# A minibinder for Streptococcus orotate phosphoribosyltransferase

Target sequence: MVKGQKMVVIEDLISTGGSVLEAVAAAEREGADVLGVVAIFTYELPKADANFEASGVRLETLSNYSELIKVAKVQGYIDADGLELLKKFKANQETWQD

Starting binder: MKAARKLRRILRKLFKRDKKNLREKARRMVPPDAEDQIDESIRRLDERYEDVIDAIVRDMMRVIQ

Modelled complex:
Amino acid sequence: MVKGQKMVVIEDLISTGGSVLEAVAAAEREGADVLGVVAIFTYELPKADANFEASGVRLETLSNYSELIKVAKVQGYIDADGLELLKKFKANQETWQD
Amino acid sequence: MKAARKLRRILRKLFKRDKKNLREKARRMVPPDAEDQIDESIRRLDERYEDVIDAIVRDMMRVIQ
């Protein structure tokens, strides 16, 4: 790793953020200037929000849970079973933190 | 499993809609001399969309059962 090298860390999914932030910390210990994390999706878990805030690491994602809910409702692609799934997921976010 | 199939369909539509926005968001993160790195990184993510959709569906179905 070249000292001072600018880099962006790539991740598939953000749940709690723990794994990707450990990767950022490791890169910074090797001298990299980590500009932020780019990921496909975030569940917007409260723990992830806290972890990224505490670390000061920027996060940009293609999409997120809030947008998933909006699209499902607005475009009418979800029936009652699907909407119930999304509501149950929101209600069980604490379980997800595992 | 009908709920899982519908969720997968929604996620595919959502990701296809927002693909170009990710490139723009990532470019705002870096100075001009690092833009090639962002383009390569976005290209790598294109290969991961179906795996990510599978993971999201699996995670959400597990939570509600």
């Amino acid at each position: 790793m070249v000292k001072g090298q600018k880099m962006v860390v790539i991740e598939d999914l953000i749940s709690t953020g723990g794994s990707v932030l450990e990767a950022v910390a490791a890169a910074e210990r090797e001298g990299a200037d980590v500009l932020g994390v780019v990921a496909i999706f975030t569940y917007e878990l409260p723990k992830a929000d806290a972890n990224f805030e505490a670390s000061g690491v920027r996060l940009e994602t293609l999409s997120n849970y809030s947008e998933l809910i909006k699209v499902a409702k607005v475009q009418g692609y979800i029936d009652a079973d699907g909407l119930e799934l999304l509501k149950k997921f929101k209600a069980n976010q604490e379980t997800w933190q595992d | 499993m009908k709920a899982a199939r519908k969720l997968r369909r929604i996620l595919r539509k959502l990701f296809k809609r927002d693909k170009k926005n990710l490139r723009e968001k990532a470019r705002r993160m870096v100075p001009p001399d690092a833009e090639d790195q962002i383009d390569e990184s976005i290209r790598r993510l294109d290969e991961r969309y179906e795996d990510v959709i599978d993971a999201i569906v699996r995670d959400m179905m597990r939570v509600i059962q």

Nothing here is measured experimentally: all structures and binding effects are computational predictions.

## Round 1

The first mutation is L to V at position 7, where the binder's leucine rests on target L68. Put simply, the binder is predicted to stick about as tightly as before, and the starting design stays. V7 only grazes target L85, so the leucine's contact seems dispensable.

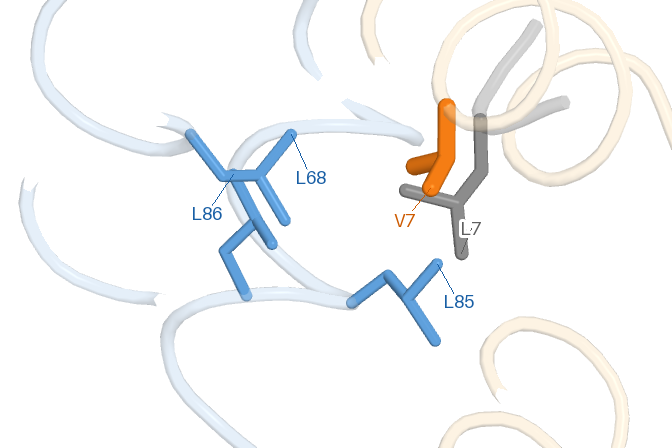
L to V at position 7 near target L68, L85 and L86, with the old side chain gray, the new one orange and target residues blue. These views use one predicted model apiece and draw its polar contacts as dashes; a bond that most other predictions lack is treated as absent in the text.

## Round 2

This round combines K to A at position 6, A to Y at 26 and I to T at 56. K6 forms a salt bridge with target D79, A26 brushes target V38, and I56 meets target L13, F41 and Y43.

From what the model says, the combination likely has little effect on binding, and it is set aside. The salt bridge goes and T56 loses target L13, while Y26 covers target V8 and V38. Gains and losses may cancel.

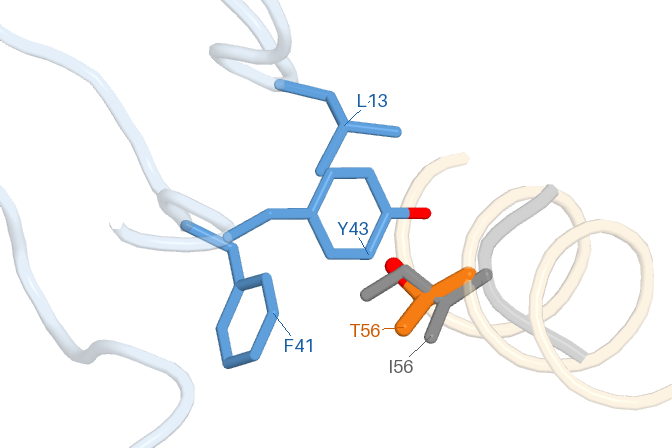
I to T at position 56, with target L13, F41 and Y43.

## Round 3

I to A at position 38 trims a side chain touching target V8. With the starting design as the baseline, predicted affinity holds, and the mutation is not kept. A38 makes no lasting contact, suggesting this position contributes little.

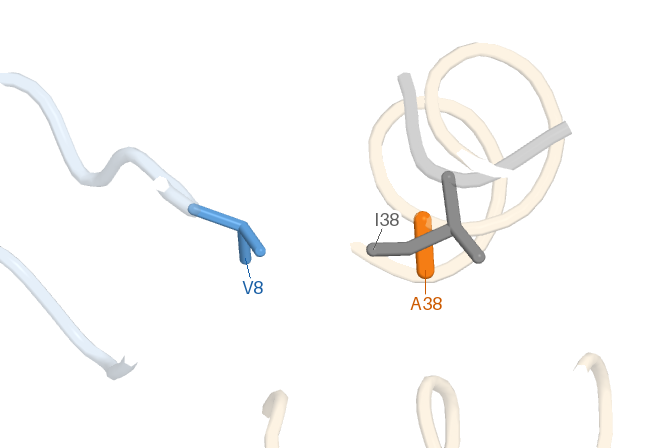
I to A at position 38, with target V8.

## Round 4

The mutations are L to V at position 45, which touches target I10 and I40, and I to M at 56, which touches target L13, F41 and Y43.

Relative to the best design so far, this is predicted to be a poorer binder, and it is dropped. V45 keeps its partners, but M56 loses target Y43, and binder F15 leaves target L62 and S63. Looser packing may be responsible, though neither mutation is isolated.

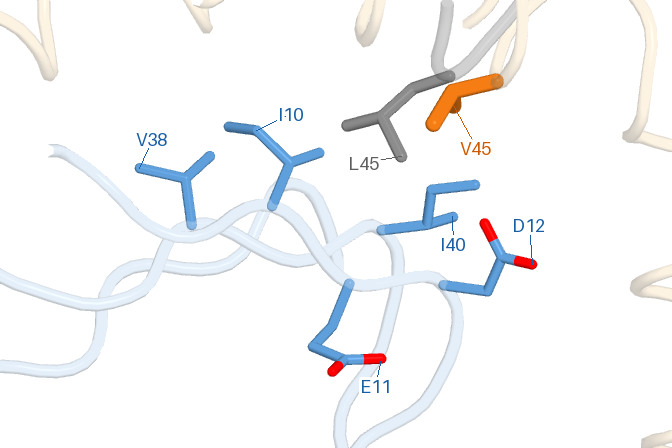
L to V at position 45, with target I10, V38 and I40.

## Round 5

L to V at position 45 returns, with D to N at 59 and M to I at 60. L45 touches target I10 and I40, D59 hydrogen-bonds to target Y43, and M60 reaches target Y65, L68, L85, L86 and F89.

What this variant does to predicted binding is reduce it, so it is discarded. V45 loses target I10, I60 retains only target Y65 and F89, and N59 keeps the hydrogen bond. The lost charge or the branched shape of I60 could matter.

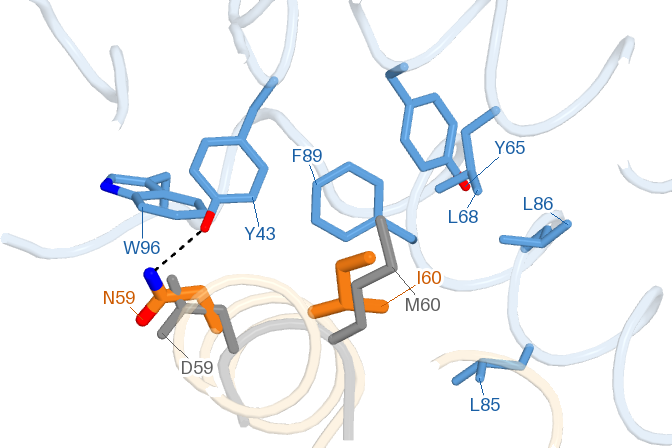
M to I at position 60 and D to N at 59, with target Y43, Y65 and F89.

## Round 6

L to M at position 7, L to V at 45 and M to A at 60 replace residues touching target L68, the I10/I40 pair and the patch around F89, respectively.

Put simply, the modelled binder sticks much as before, and the starting design remains. M7 meets target L85, V45 keeps target I40, and A60 keeps only target F89. Lost contacts at 45 and 60 therefore seem insufficient to explain round 5, unless M7 compensates here.

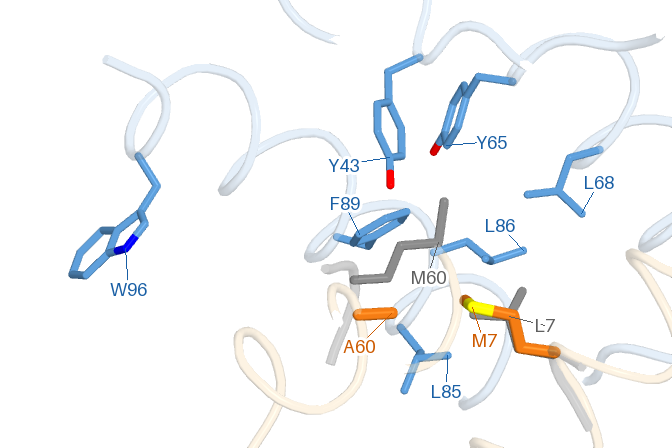
M to A at position 60 and L to M at 7, with target L68, L85 and F89.

## Round 7

K to A at position 19 and A to M at 26 change residues that just skim target L62 and V38, respectively. From what the model says, the pair likely enhances binding, and it becomes the best design so far.

M26 settles against target V38, while A19 remains marginal. Binder D18 gains a hydrogen bond to target S63 and no longer sits close to the like-charged target E67. Added nonpolar contact and reduced repulsion may both help.

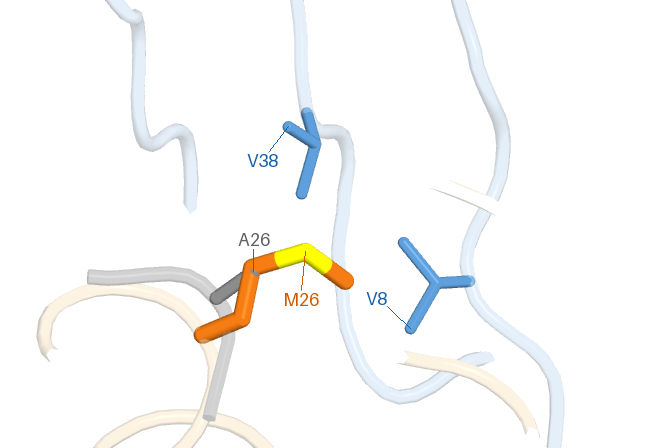
A to M at position 26, with target V8 and V38.

## Round 8

The mutations are L to Y at position 14, which lies against target S63, E67 and L68, and P to N at 31, a loop residue touching target K6 and L35.

With the best design so far as the baseline, predicted affinity falls sharply, and both are rejected. Y14 touches only target V71, N31 disengages, and binder L7 and F15 lose contacts. The ring may be too bulky, or the loop may need proline's rigidity.

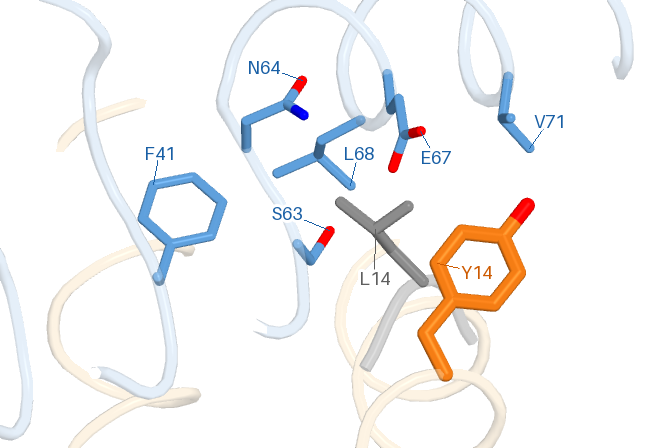
L to Y at position 14, with target S63, E67, L68 and V71.

## Round 9

K to R at position 6 alters the salt bridge to target D79, while D to A at 18 replaces a residue touching target L62 and hydrogen-bonding to target S63.

Relative to the best design so far, the prediction is a poorer binder, which is not kept. R6 preserves the salt bridge, but A18 cannot make the hydrogen bond, and binder F15 and K25 lose contacts with target L62. Weaker anchoring along this loop is a plausible cause.

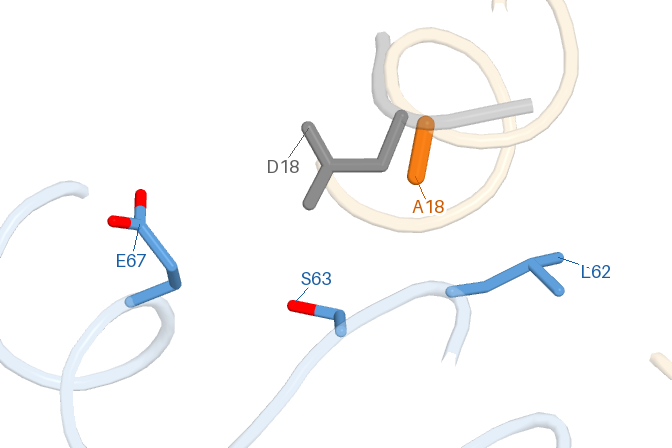
D to A at position 18, with target L62, S63 and E67.

## Round 10

I to Y at position 10 comes with V to I at 52. Binder I10 contacts target V71, A72 and Y77, and V52 contacts target D12 and I40.

What this variant does to computed binding is reduce it greatly, so it is dropped. Y10 trades target A72 for L68, I52 trades target I40 for L13, and binder L7 and L14 lose contacts. Either larger side chain could be crowding the interface.

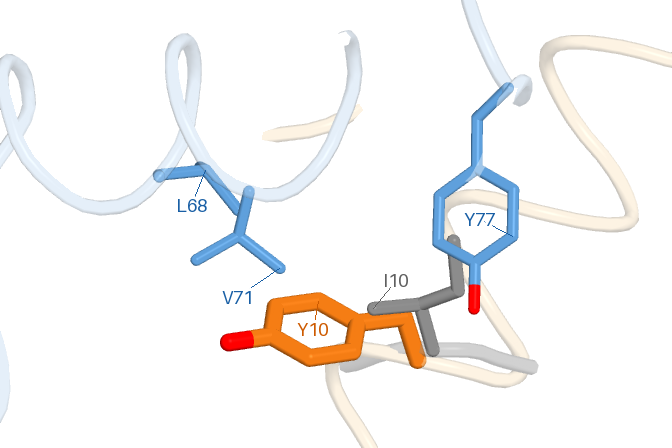
I to Y at position 10, with target L68, V71 and Y77 and the old binder laid onto the new pose.

## Round 11

I to L at position 64 reshapes a residue resting on target L85. Put simply, the binder is expected to stick about as tightly as before, and the round 7 design stays. L64 also reaches target L86, but these similarly sized hydrophobic residues seem interchangeable here.

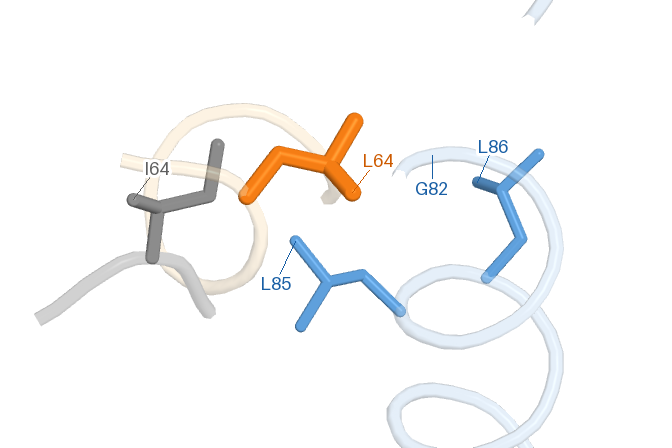
I to L at position 64, with target G82, L85 and L86 and the old binder laid onto the new pose.

## Round 12

This round tries K to R at position 6, N to E at 21 and L to A at 22. K6 pairs with target D79, N21 has no stable partner, and L22 touches target L62.

From what the model says, the set likely diminishes binding, and it is discarded. R6 keeps the salt bridge and adds target Y77, while E21 stays unengaged. A22 still touches target L62, but binder F15 and D18 leave it, so leucine may support the packing there. Arginine, shared with round 9, is also a suspect.

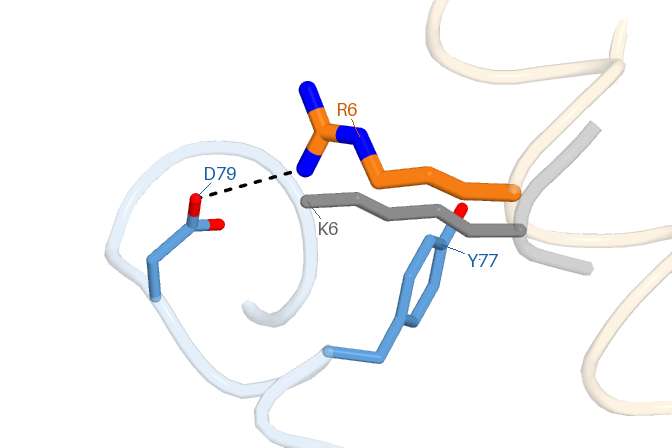
K to R at position 6, with target Y77 and D79.

## Round 13

L to E at position 22 and D to A at 59 replace a contact with target L62 and a hydrogen-bond partner of target Y43, respectively.

With the best design so far as the baseline, predicted affinity drops steeply, and neither is kept. E22 puts a charge against hydrophobic target L62, and A59 still touches target Y43 and W96 but loses the hydrogen bond. Both could be costly.

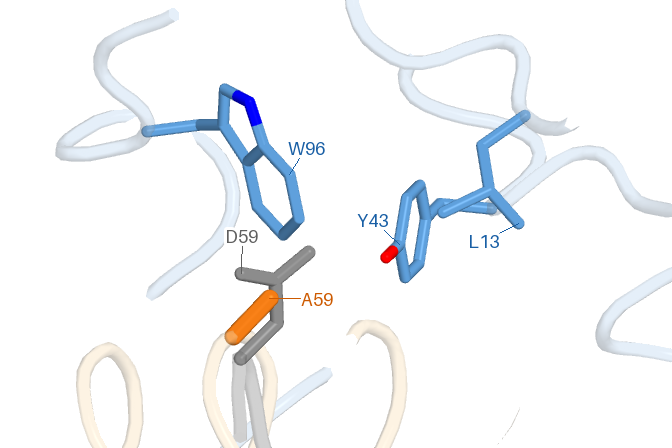
D to A at position 59, with target L13, Y43 and W96.

## Round 14

The mutations are L to F at position 7, L to M at 14 and I to L at 64. L7 touches target L68, L14 touches target S63, E67 and L68, and I64 touches target L85.

Relative to the best design so far, this is predicted to be a better binder, and all three carry forward. F7 spans target L68, A72 and I78, M14 meets target E67, L68 and V71, and L64 meets target G82 and L86. Since L64 alone was neutral, fuller hydrophobic packing by F7 or M14 is the likelier source. Binder D18 loses its hydrogen bond, which thus seems nonessential.

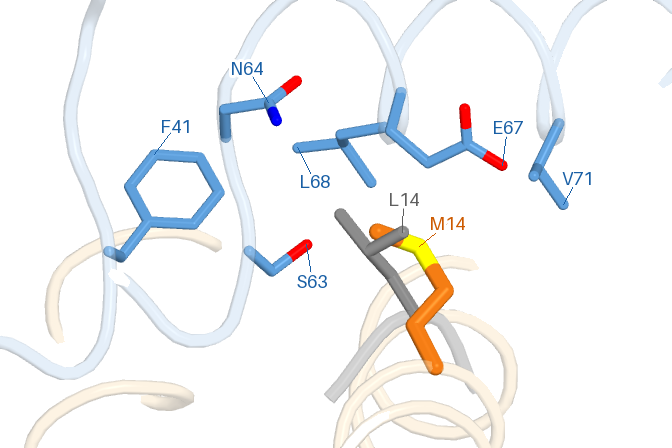
L to M at position 14, with target S63, E67, L68 and V71.

## Round 15

A to L at position 3 enlarges a residue with no consistent target contact. What this does to predicted binding is improve it, giving a new best design so far. L3 reaches target Y77, probably extending the hydrophobic interface by covering part of its ring.

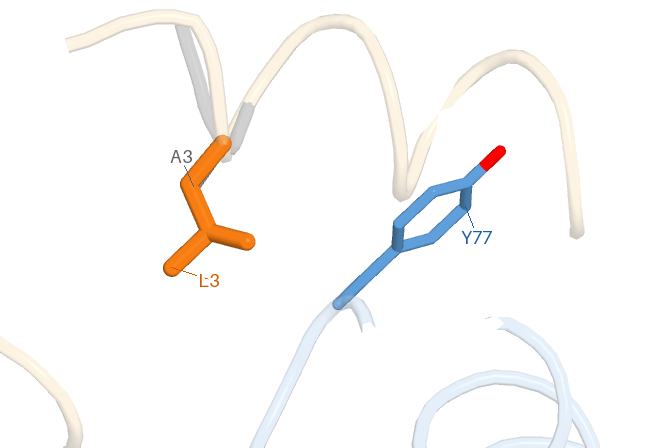
A to L at position 3, with target Y77.

## Round 16

D to Y at position 33 changes a loop residue grazing target K6, and V to I at 52 enlarges one touching target D12, L13 and I40.

Put simply, the binder is predicted to stick far less tightly, and both are rejected. Each new residue keeps the old partners, so their contacts do not explain the drop. I52 also features in round 10, hinting at limited room, but it is never tested alone.

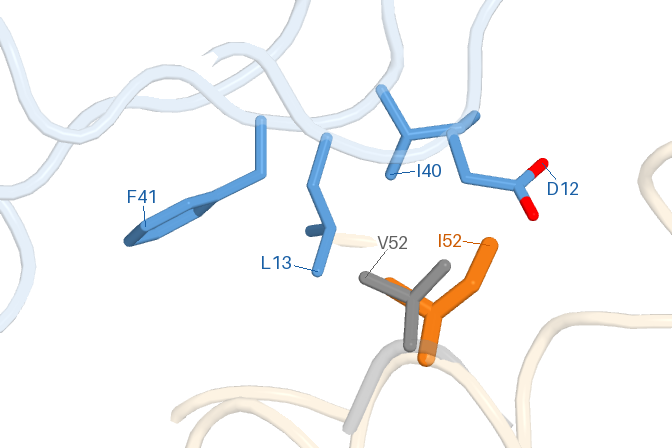
V to I at position 52, with target D12, L13, I40 and F41.

## What the predictions favor

The best design overall comes from round 15 and carries L3, F7, M14, A19, M26 and L64. It has a confidently modelled interface and is predicted to bind far better than the start.

Final sequence: MKLARKFRRILRKMFKRDAKNLREKMRRMVPPDAEDQIDESIRRLDERYEDVIDAIVRDMMRVLQ

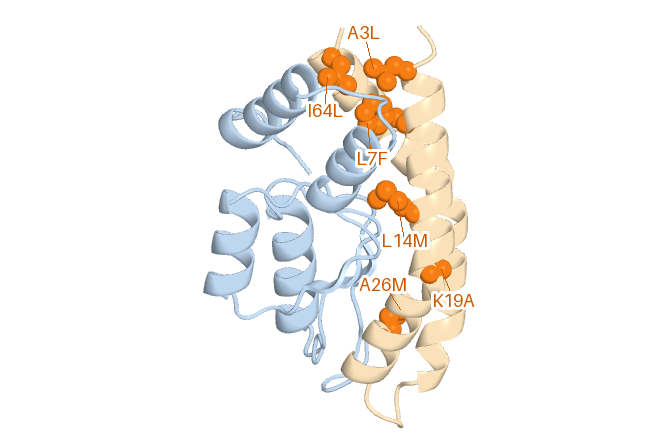
The final complex, with the target pale blue, the binder pale orange and side chains that differ from the start as orange spheres.

The predictions favor hydrophobic coverage of target L68, A72, Y77 and I78 by binder L3, F7, I10 and M14. Only the benefit of L3 is isolated. Binder F15, L22, M26 and M29 provide nonpolar packing across target V38, I40 and L62. Polar anchors, never shown individually to be necessary, are binder R17 with target E67, R48 with target D12, and D59 with target Y43.

Positions 38 and 64 tolerate the substitutions tried. The predictions argue for keeping L22, P31, V52 and D59, and for avoiding arginine at 6 and tyrosine at 10 or 14, though each of these warnings rests on combined mutations.